# Recognition of an antibiotic biosynthesis monooxygenase by a designed nanobody

The target, an antibiotic biosynthesis monooxygenase from Actinomycetota: MIVRFWEARVAPGRLDEAVDWVHAHVLEMANQQGALRTELFTADADEATNNPARIVVLMRWAKKSAYLDPVIDTVAIERAHGWDFQSHG

The starting nanobody: QVQLVESGGGLVQPRGSLRLSCAASGFTFKIYSVSWYRQAPGKEREMVSTIYFRYGSTNYSDSVKGRFTISRDNAKNTVYLHMNSLKPEDTAVYYCNAFTPGGRPWGQGTQVTVSS

The site was a helical surface running from target Asp16 to Gln32, acidic around Asp16, Glu17 and Asp20, with Trp21, Ala24 and Met29 offering nonpolar surface. The binder's CDR2 lay over the acidic end, while CDR1 and CDR3 covered the other. Numbering is sequential along each chain, rather than by an antibody scheme.

All structures and binding outcomes here were computed, and none was checked by experiment. Each variant was compared with the template, the best design up to that point.

1. R54H, T58V and F99L together underperformed in silico. In the template, binder Arg54 hydrogen-bonded to target His23, Thr58 grazed target Glu17, and Phe99 lay against target Ala24, His25 and Met29. The variant could not be placed reliably, so no single mutation could be blamed.

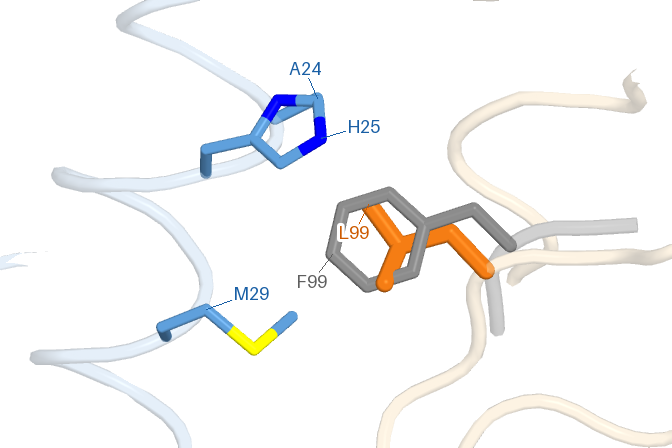
F99L beside target Ala24, His25 and Met29, with the old side chain gray, the new one orange and target residues blue. The close-ups each come from a single predicted structure, whose polar contacts are dashed; a bond that most other predictions lack is treated as absent in the text.

2. With S57R and N59I, predicted binding was much weaker. Binder Ser57 had hydrogen-bonded to target Asp20 and the Asp16 backbone, and binder Asn59 to target Glu17. No dependable pose emerged; arginine may have been too bulky despite its complementary charge, and isoleucine's side chain cannot hydrogen-bond.

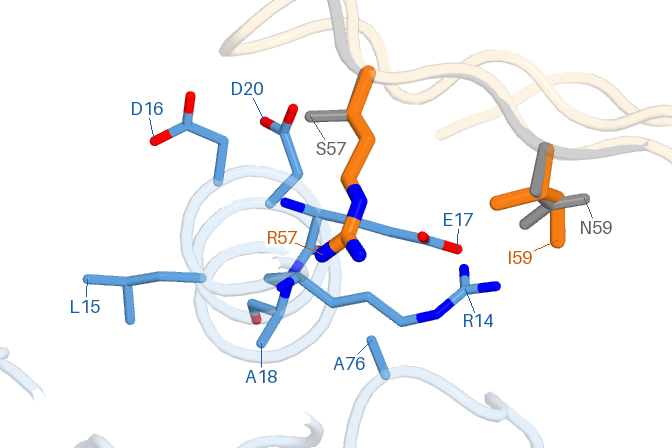
S57R and N59I, laid onto the template's pose, near target Asp16, Glu17 and Asp20.

3. P101Y gave a far better predicted binder and became the template. Proline had touched only target Gln32, whereas tyrosine also reached Met29 and Gln33, suggesting that a broad ring covered this end of the site better. Binder Tyr32 gained contact with target Met29, though binder Arg104 lost its hydrogen bond to target His25.

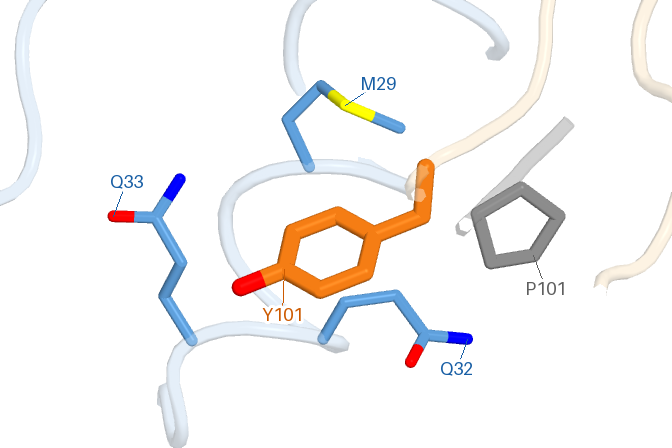
P101Y with target Met29, Gln32 and Gln33.

4. Y32L left predicted binding about the same and was not retained. Leucine kept the packing against target Ala24 and Glu28 but gave up tyrosine's contact with Met29 and hydrogen bond to target Gln32, which were apparently dispensable.

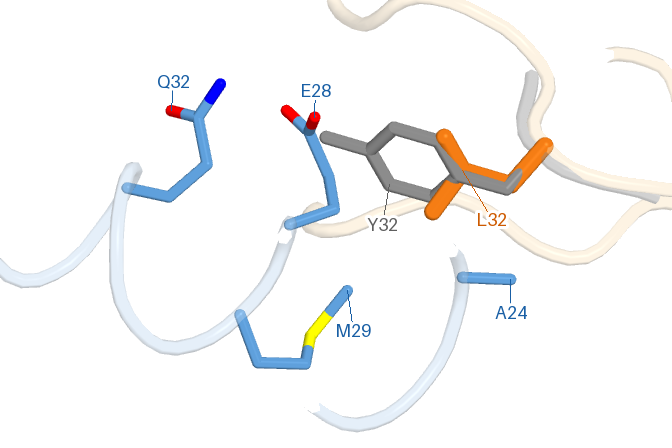
Y32L with target Ala24, Glu28, Met29 and Gln32.

5. R54N with T58H was far less likely to bind, by the model. Binder Arg54 had engaged target His23 and formed a salt bridge with Glu28, while binder Thr58 made no lasting contact. The variant's pose was uncertain, but short, neutral asparagine could not have supplied that charge pairing.

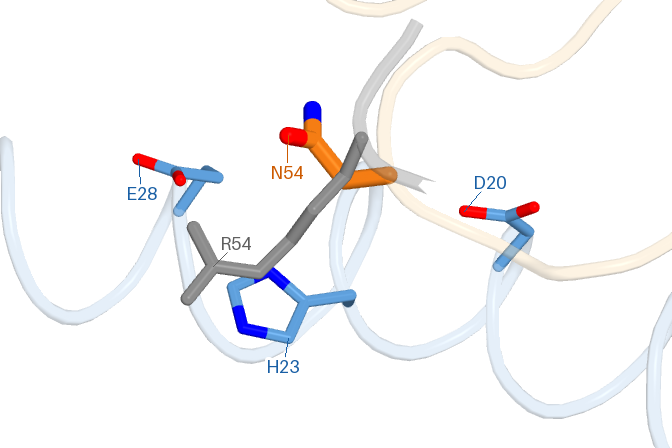
R54N, laid onto the template's pose, near target Asp20, His23 and Glu28.

6. The combination N59Y, Y101F and R104Y was a poorer predicted binder. Binder Tyr59 exchanged asparagine's hydrogen bond to target Glu17 for bonds to Asp20 and the Asp16 backbone, and binder Phe101 preserved tyrosine's packing. At binder position 104, a hydrogen bond to target His25 replaced a salt bridge with Asp73. That trade may have been costly, although binder Tyr32 and Tyr55 also lost contacts.

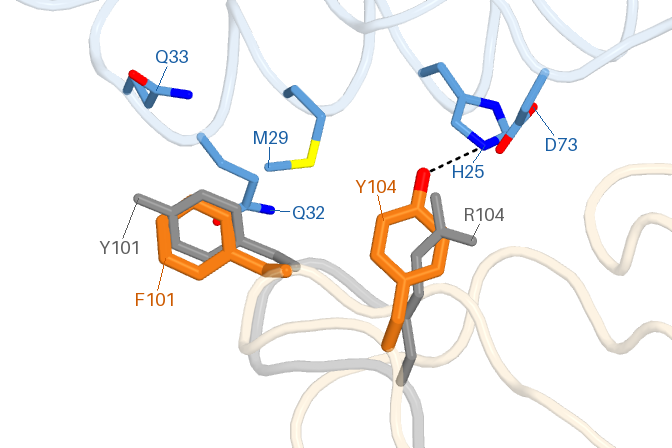
Y101F and R104Y with target His25, Met29, Gln32, Gln33 and Asp73.

7. Y32F, Y52N and Y55D underperformed badly in silico, with no credible pose. Binder Tyr52 had rested on target Asp20 and Trp21, Tyr55 on target Val19 and Asp20, and Tyr32 had hydrogen-bonded to target Gln32. Lost aromatic surface and a new negative charge near Asp20 were both plausible causes.

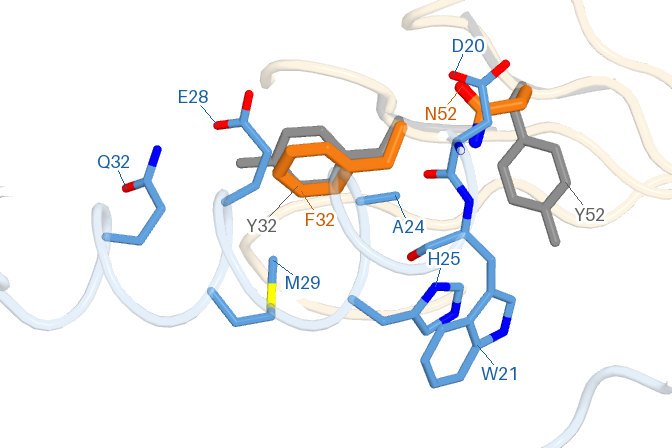
Y32F and Y52N, laid onto the template's pose, near target Asp20, Trp21, Ala24 and Gln32.

8. Predicted binding was far weaker after Y55W and F99G, and the complex could not be modelled with confidence. Glycine removed the ring that had covered target Ala24, His25 and Met29, while tryptophan added bulk beside Val19 and Asp20. Either could have been responsible.

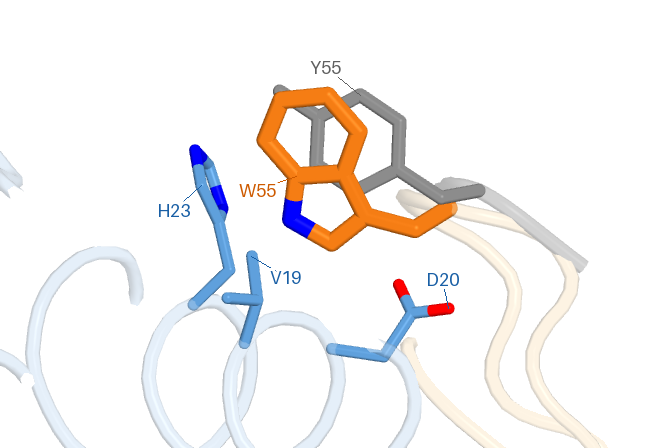
Y55W, laid onto the template's pose, near target Val19, Asp20 and His23.

9. Y55S alone produced a much poorer predicted binder. Serine hydrogen-bonded to target Asp20 but lacked tyrosine's packing on it and Val19. Binder Arg54 swapped its hydrogen bond to target His23 for a salt bridge with Asp20, and binder Gly56 and Ser57 each lost a hydrogen bond. The ring seemed to steady CDR2 in this template.

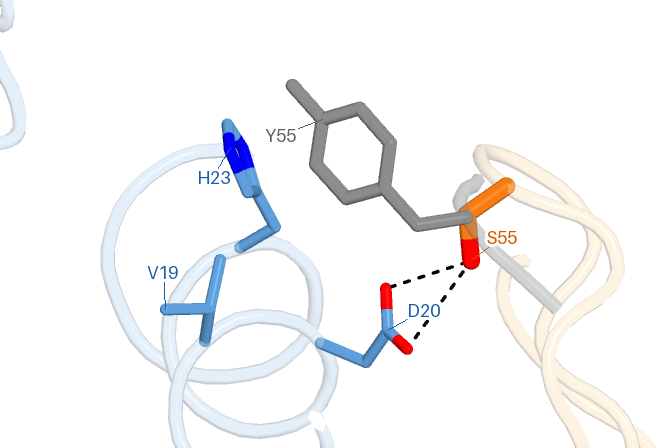
Y55S with target Val19, Asp20 and His23.

10. Y32L, N59Y and Y101F together outperformed the template in silico and replaced it. Binder Tyr59 spread across target Asp16, Glu17 and Asp20, hydrogen-bonding to Asp20 and the Asp16 backbone, where asparagine had engaged only Glu17. Binder Phe101 lay on target Glu28, Met29 and Gln32, Leu32 touched target Ala24 and Glu28, and Tyr55 disengaged. This variant differed from variant 6 in carrying Leu32 and keeping Arg104, so either or both could explain the contrast.

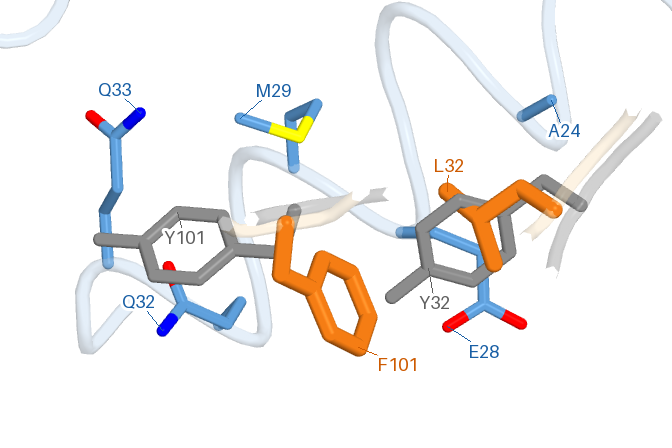
Y101F and Y32L with target Ala24, Glu28, Met29, Gln32 and Gln33.

11. Y59H and F101T made the nanobody much less likely to bind, by the model. Histidine reached only target Glu17, abandoning Asp16 and Asp20, and threonine kept only Gln32 of phenylalanine's partners. A salt bridge gained between binder Lys30 and target Glu28 apparently could not offset the smaller footprint at both ends.

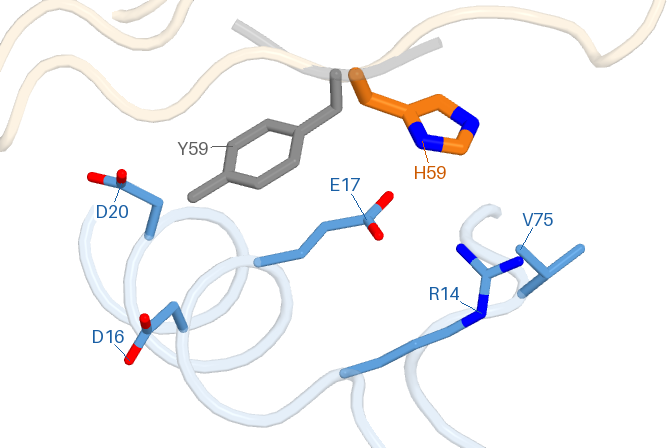
Y59H with target Asp16, Glu17 and Asp20.

12. For Y59R with F99Q, predicted binding was markedly weaker. The pose shifted, with binder Arg59 pairing with target Asp73 instead of the patch around Asp20. Binder Gln99 held target Ala24 but lost His25 and Met29, and binder Tyr52 left target Trp21. The new polar contacts seemed a poor substitute for aromatic packing.

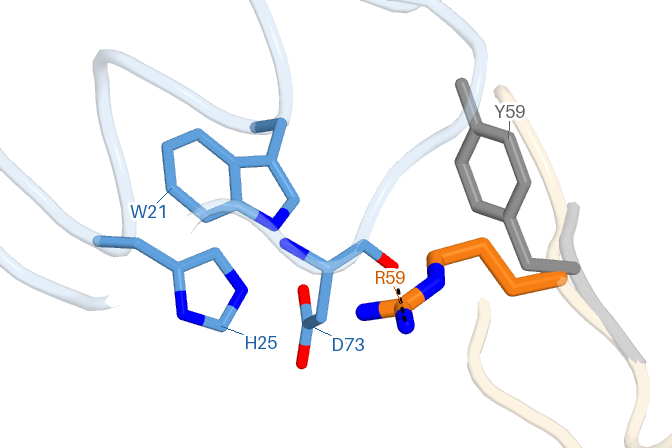
Y59R near target Trp21, His25 and Asp73, with the old binder laid onto the new pose.

13. L32V, F99Y and F101P yielded a far poorer predicted binder, without a trustworthy pose. All three positions had packed on the stretch from target Ala24 to Gln32. Reverting to proline removed the kind of ring favored in variant 3, though the shorter valine or added hydroxyl may also have mattered.

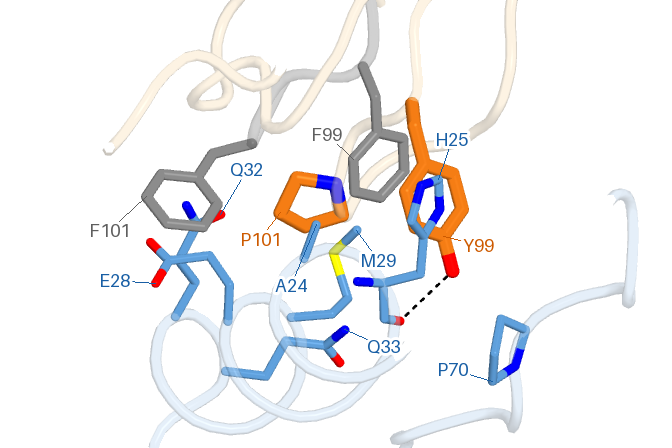
F99Y and F101P with target Ala24, His25, Glu28, Met29 and Gln32.

14. The variant carrying R54V, Y59F and F101I underperformed severely in silico. It removed the groups that had hydrogen-bonded to target His23, Asp16 and Asp20, along with the ring over Met29. With its placement unresolved, these losses could not be weighed separately.

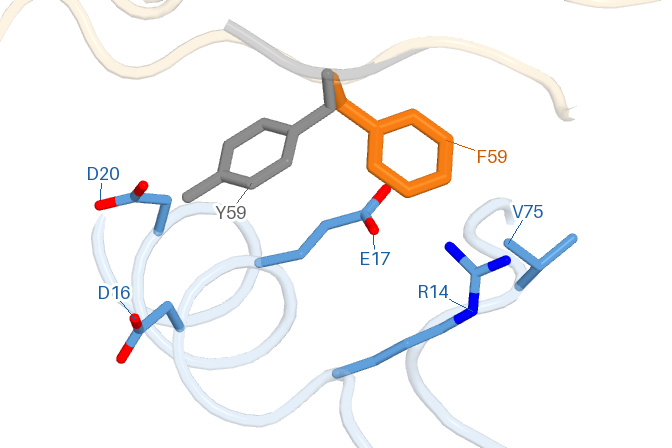
Y59F, laid onto the template's pose, near target Asp16, Glu17 and Asp20.

15. L32F on its own was far less likely to bind, by the model. Phenylalanine touched target Ala24 and Glu28 just as leucine had, while binder Phe101 traded target Glu28 for Gln33. These small changes did not explain so large a drop, particularly as tyrosine had been tolerated here earlier.

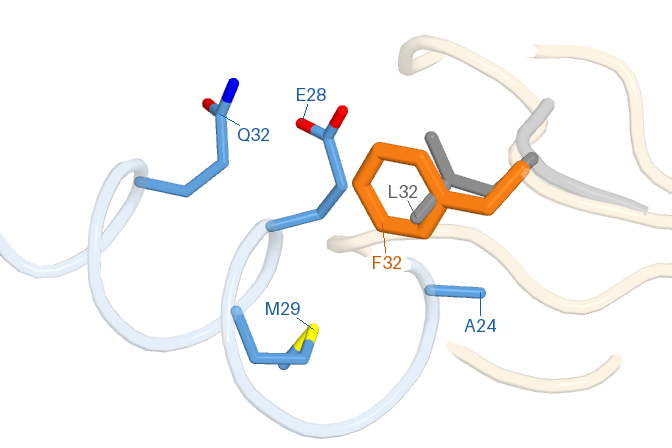
L32F with target Ala24, Glu28, Met29 and Gln32.

16. When L32F was paired with Y52R, predicted binding was much weaker than the template's, and no firm pose was found. Arginine replaced a ring that had packed on target Asp20, Trp21 and Ala24. Since L32F was damaging alone, the cost of Y52R remained unclear.

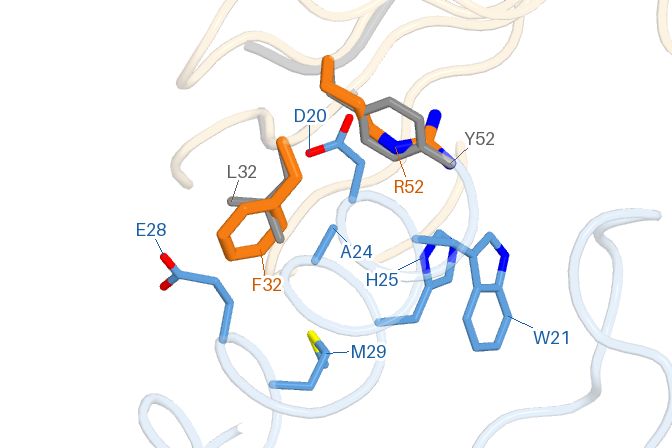
Y52R and L32F, laid onto the template's pose, near target Asp20, Trp21, Ala24 and Glu28.

17. Y55S with S57N was a better predicted binder and became the template. Binder Ser55 hydrogen-bonded to target Asp20, and Asn57 maintained the bond that serine had made to that residue. Unlike in variant 9, Tyr55 had no steady contact to lose, which probably made a small donor affordable, although the two mutations were not separated.

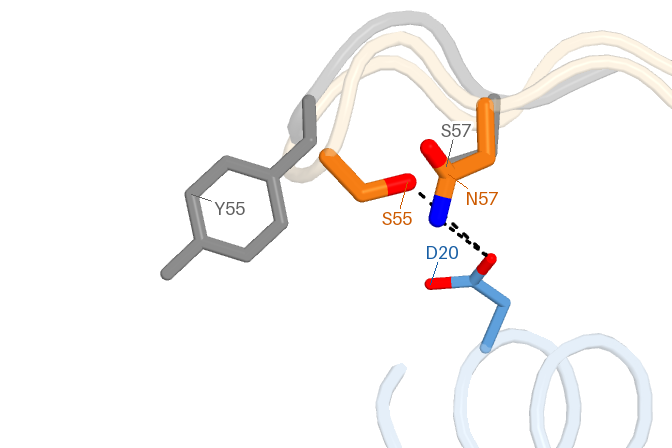
S57N and Y55S with target Asp20.

18. Y59F and F99M underperformed in silico. Binder Phe59 still packed on target Asp16, Glu17 and Asp20 but, lacking the hydroxyl, lost its hydrogen bonds. Binder Met99 kept target His25 and Met29 but not Ala24. Either loss might account for the decline.

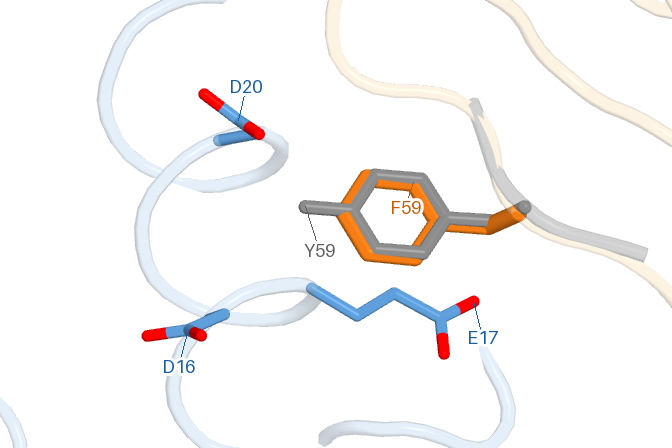
Y59F with target Asp16, Glu17 and Asp20.

Variant 17 was the best overall, carrying Y32L, Y55S, S57N, N59Y and P101F relative to the start. It was a far better predicted binder than the starting nanobody, with a confidently modelled interface.

Its sequence: QVQLVESGGGLVQPRGSLRLSCAASGFTFKILSVSWYRQAPGKEREMVSTIYFRSGNTYYSDSVKGRFTISRDNAKNTVYLHMNSLKPEDTAVYYCNAFTFGGRPWGQGTQVTVSS

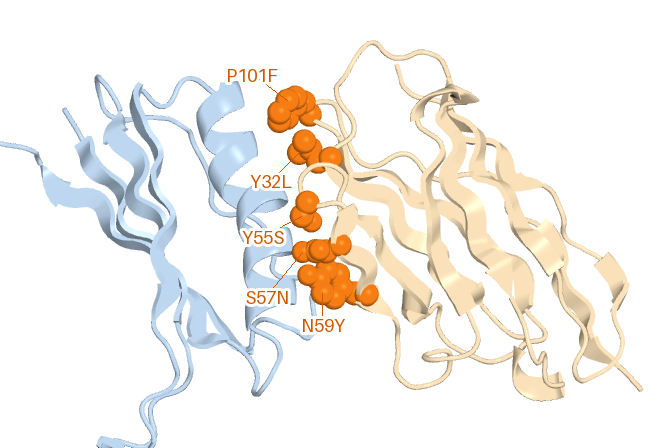
The final complex, with the target pale blue, the binder pale orange and side chains that differ from the start as orange spheres.

The predictions favored neutral hydrogen-bond donors at the target's acidic end and aromatic packing along the rest of the helical surface. Binder Ser55, Asn57 and Tyr59 converged on target Asp20, with Tyr59 supplying both a ring and a hydroxyl. Binder Tyr52 covered target Trp21, and Phe99 and Phe101 met target Met29. An aromatic residue at binder position 101 had the clearest support, from a single mutation. Leucine suited binder position 32, while binder Arg54 and Arg104 engaged target His23 and Asp73.

The predictions disfavored phenylalanine at binder position 32, and serine at 55 while tyrosine there still packed on the target. Variants that replaced Tyr52, Arg54 or Phe99, removed the ring at 101, or put arginine at 57 or 59 also fared worse, although each carried other mutations that may have shared the blame.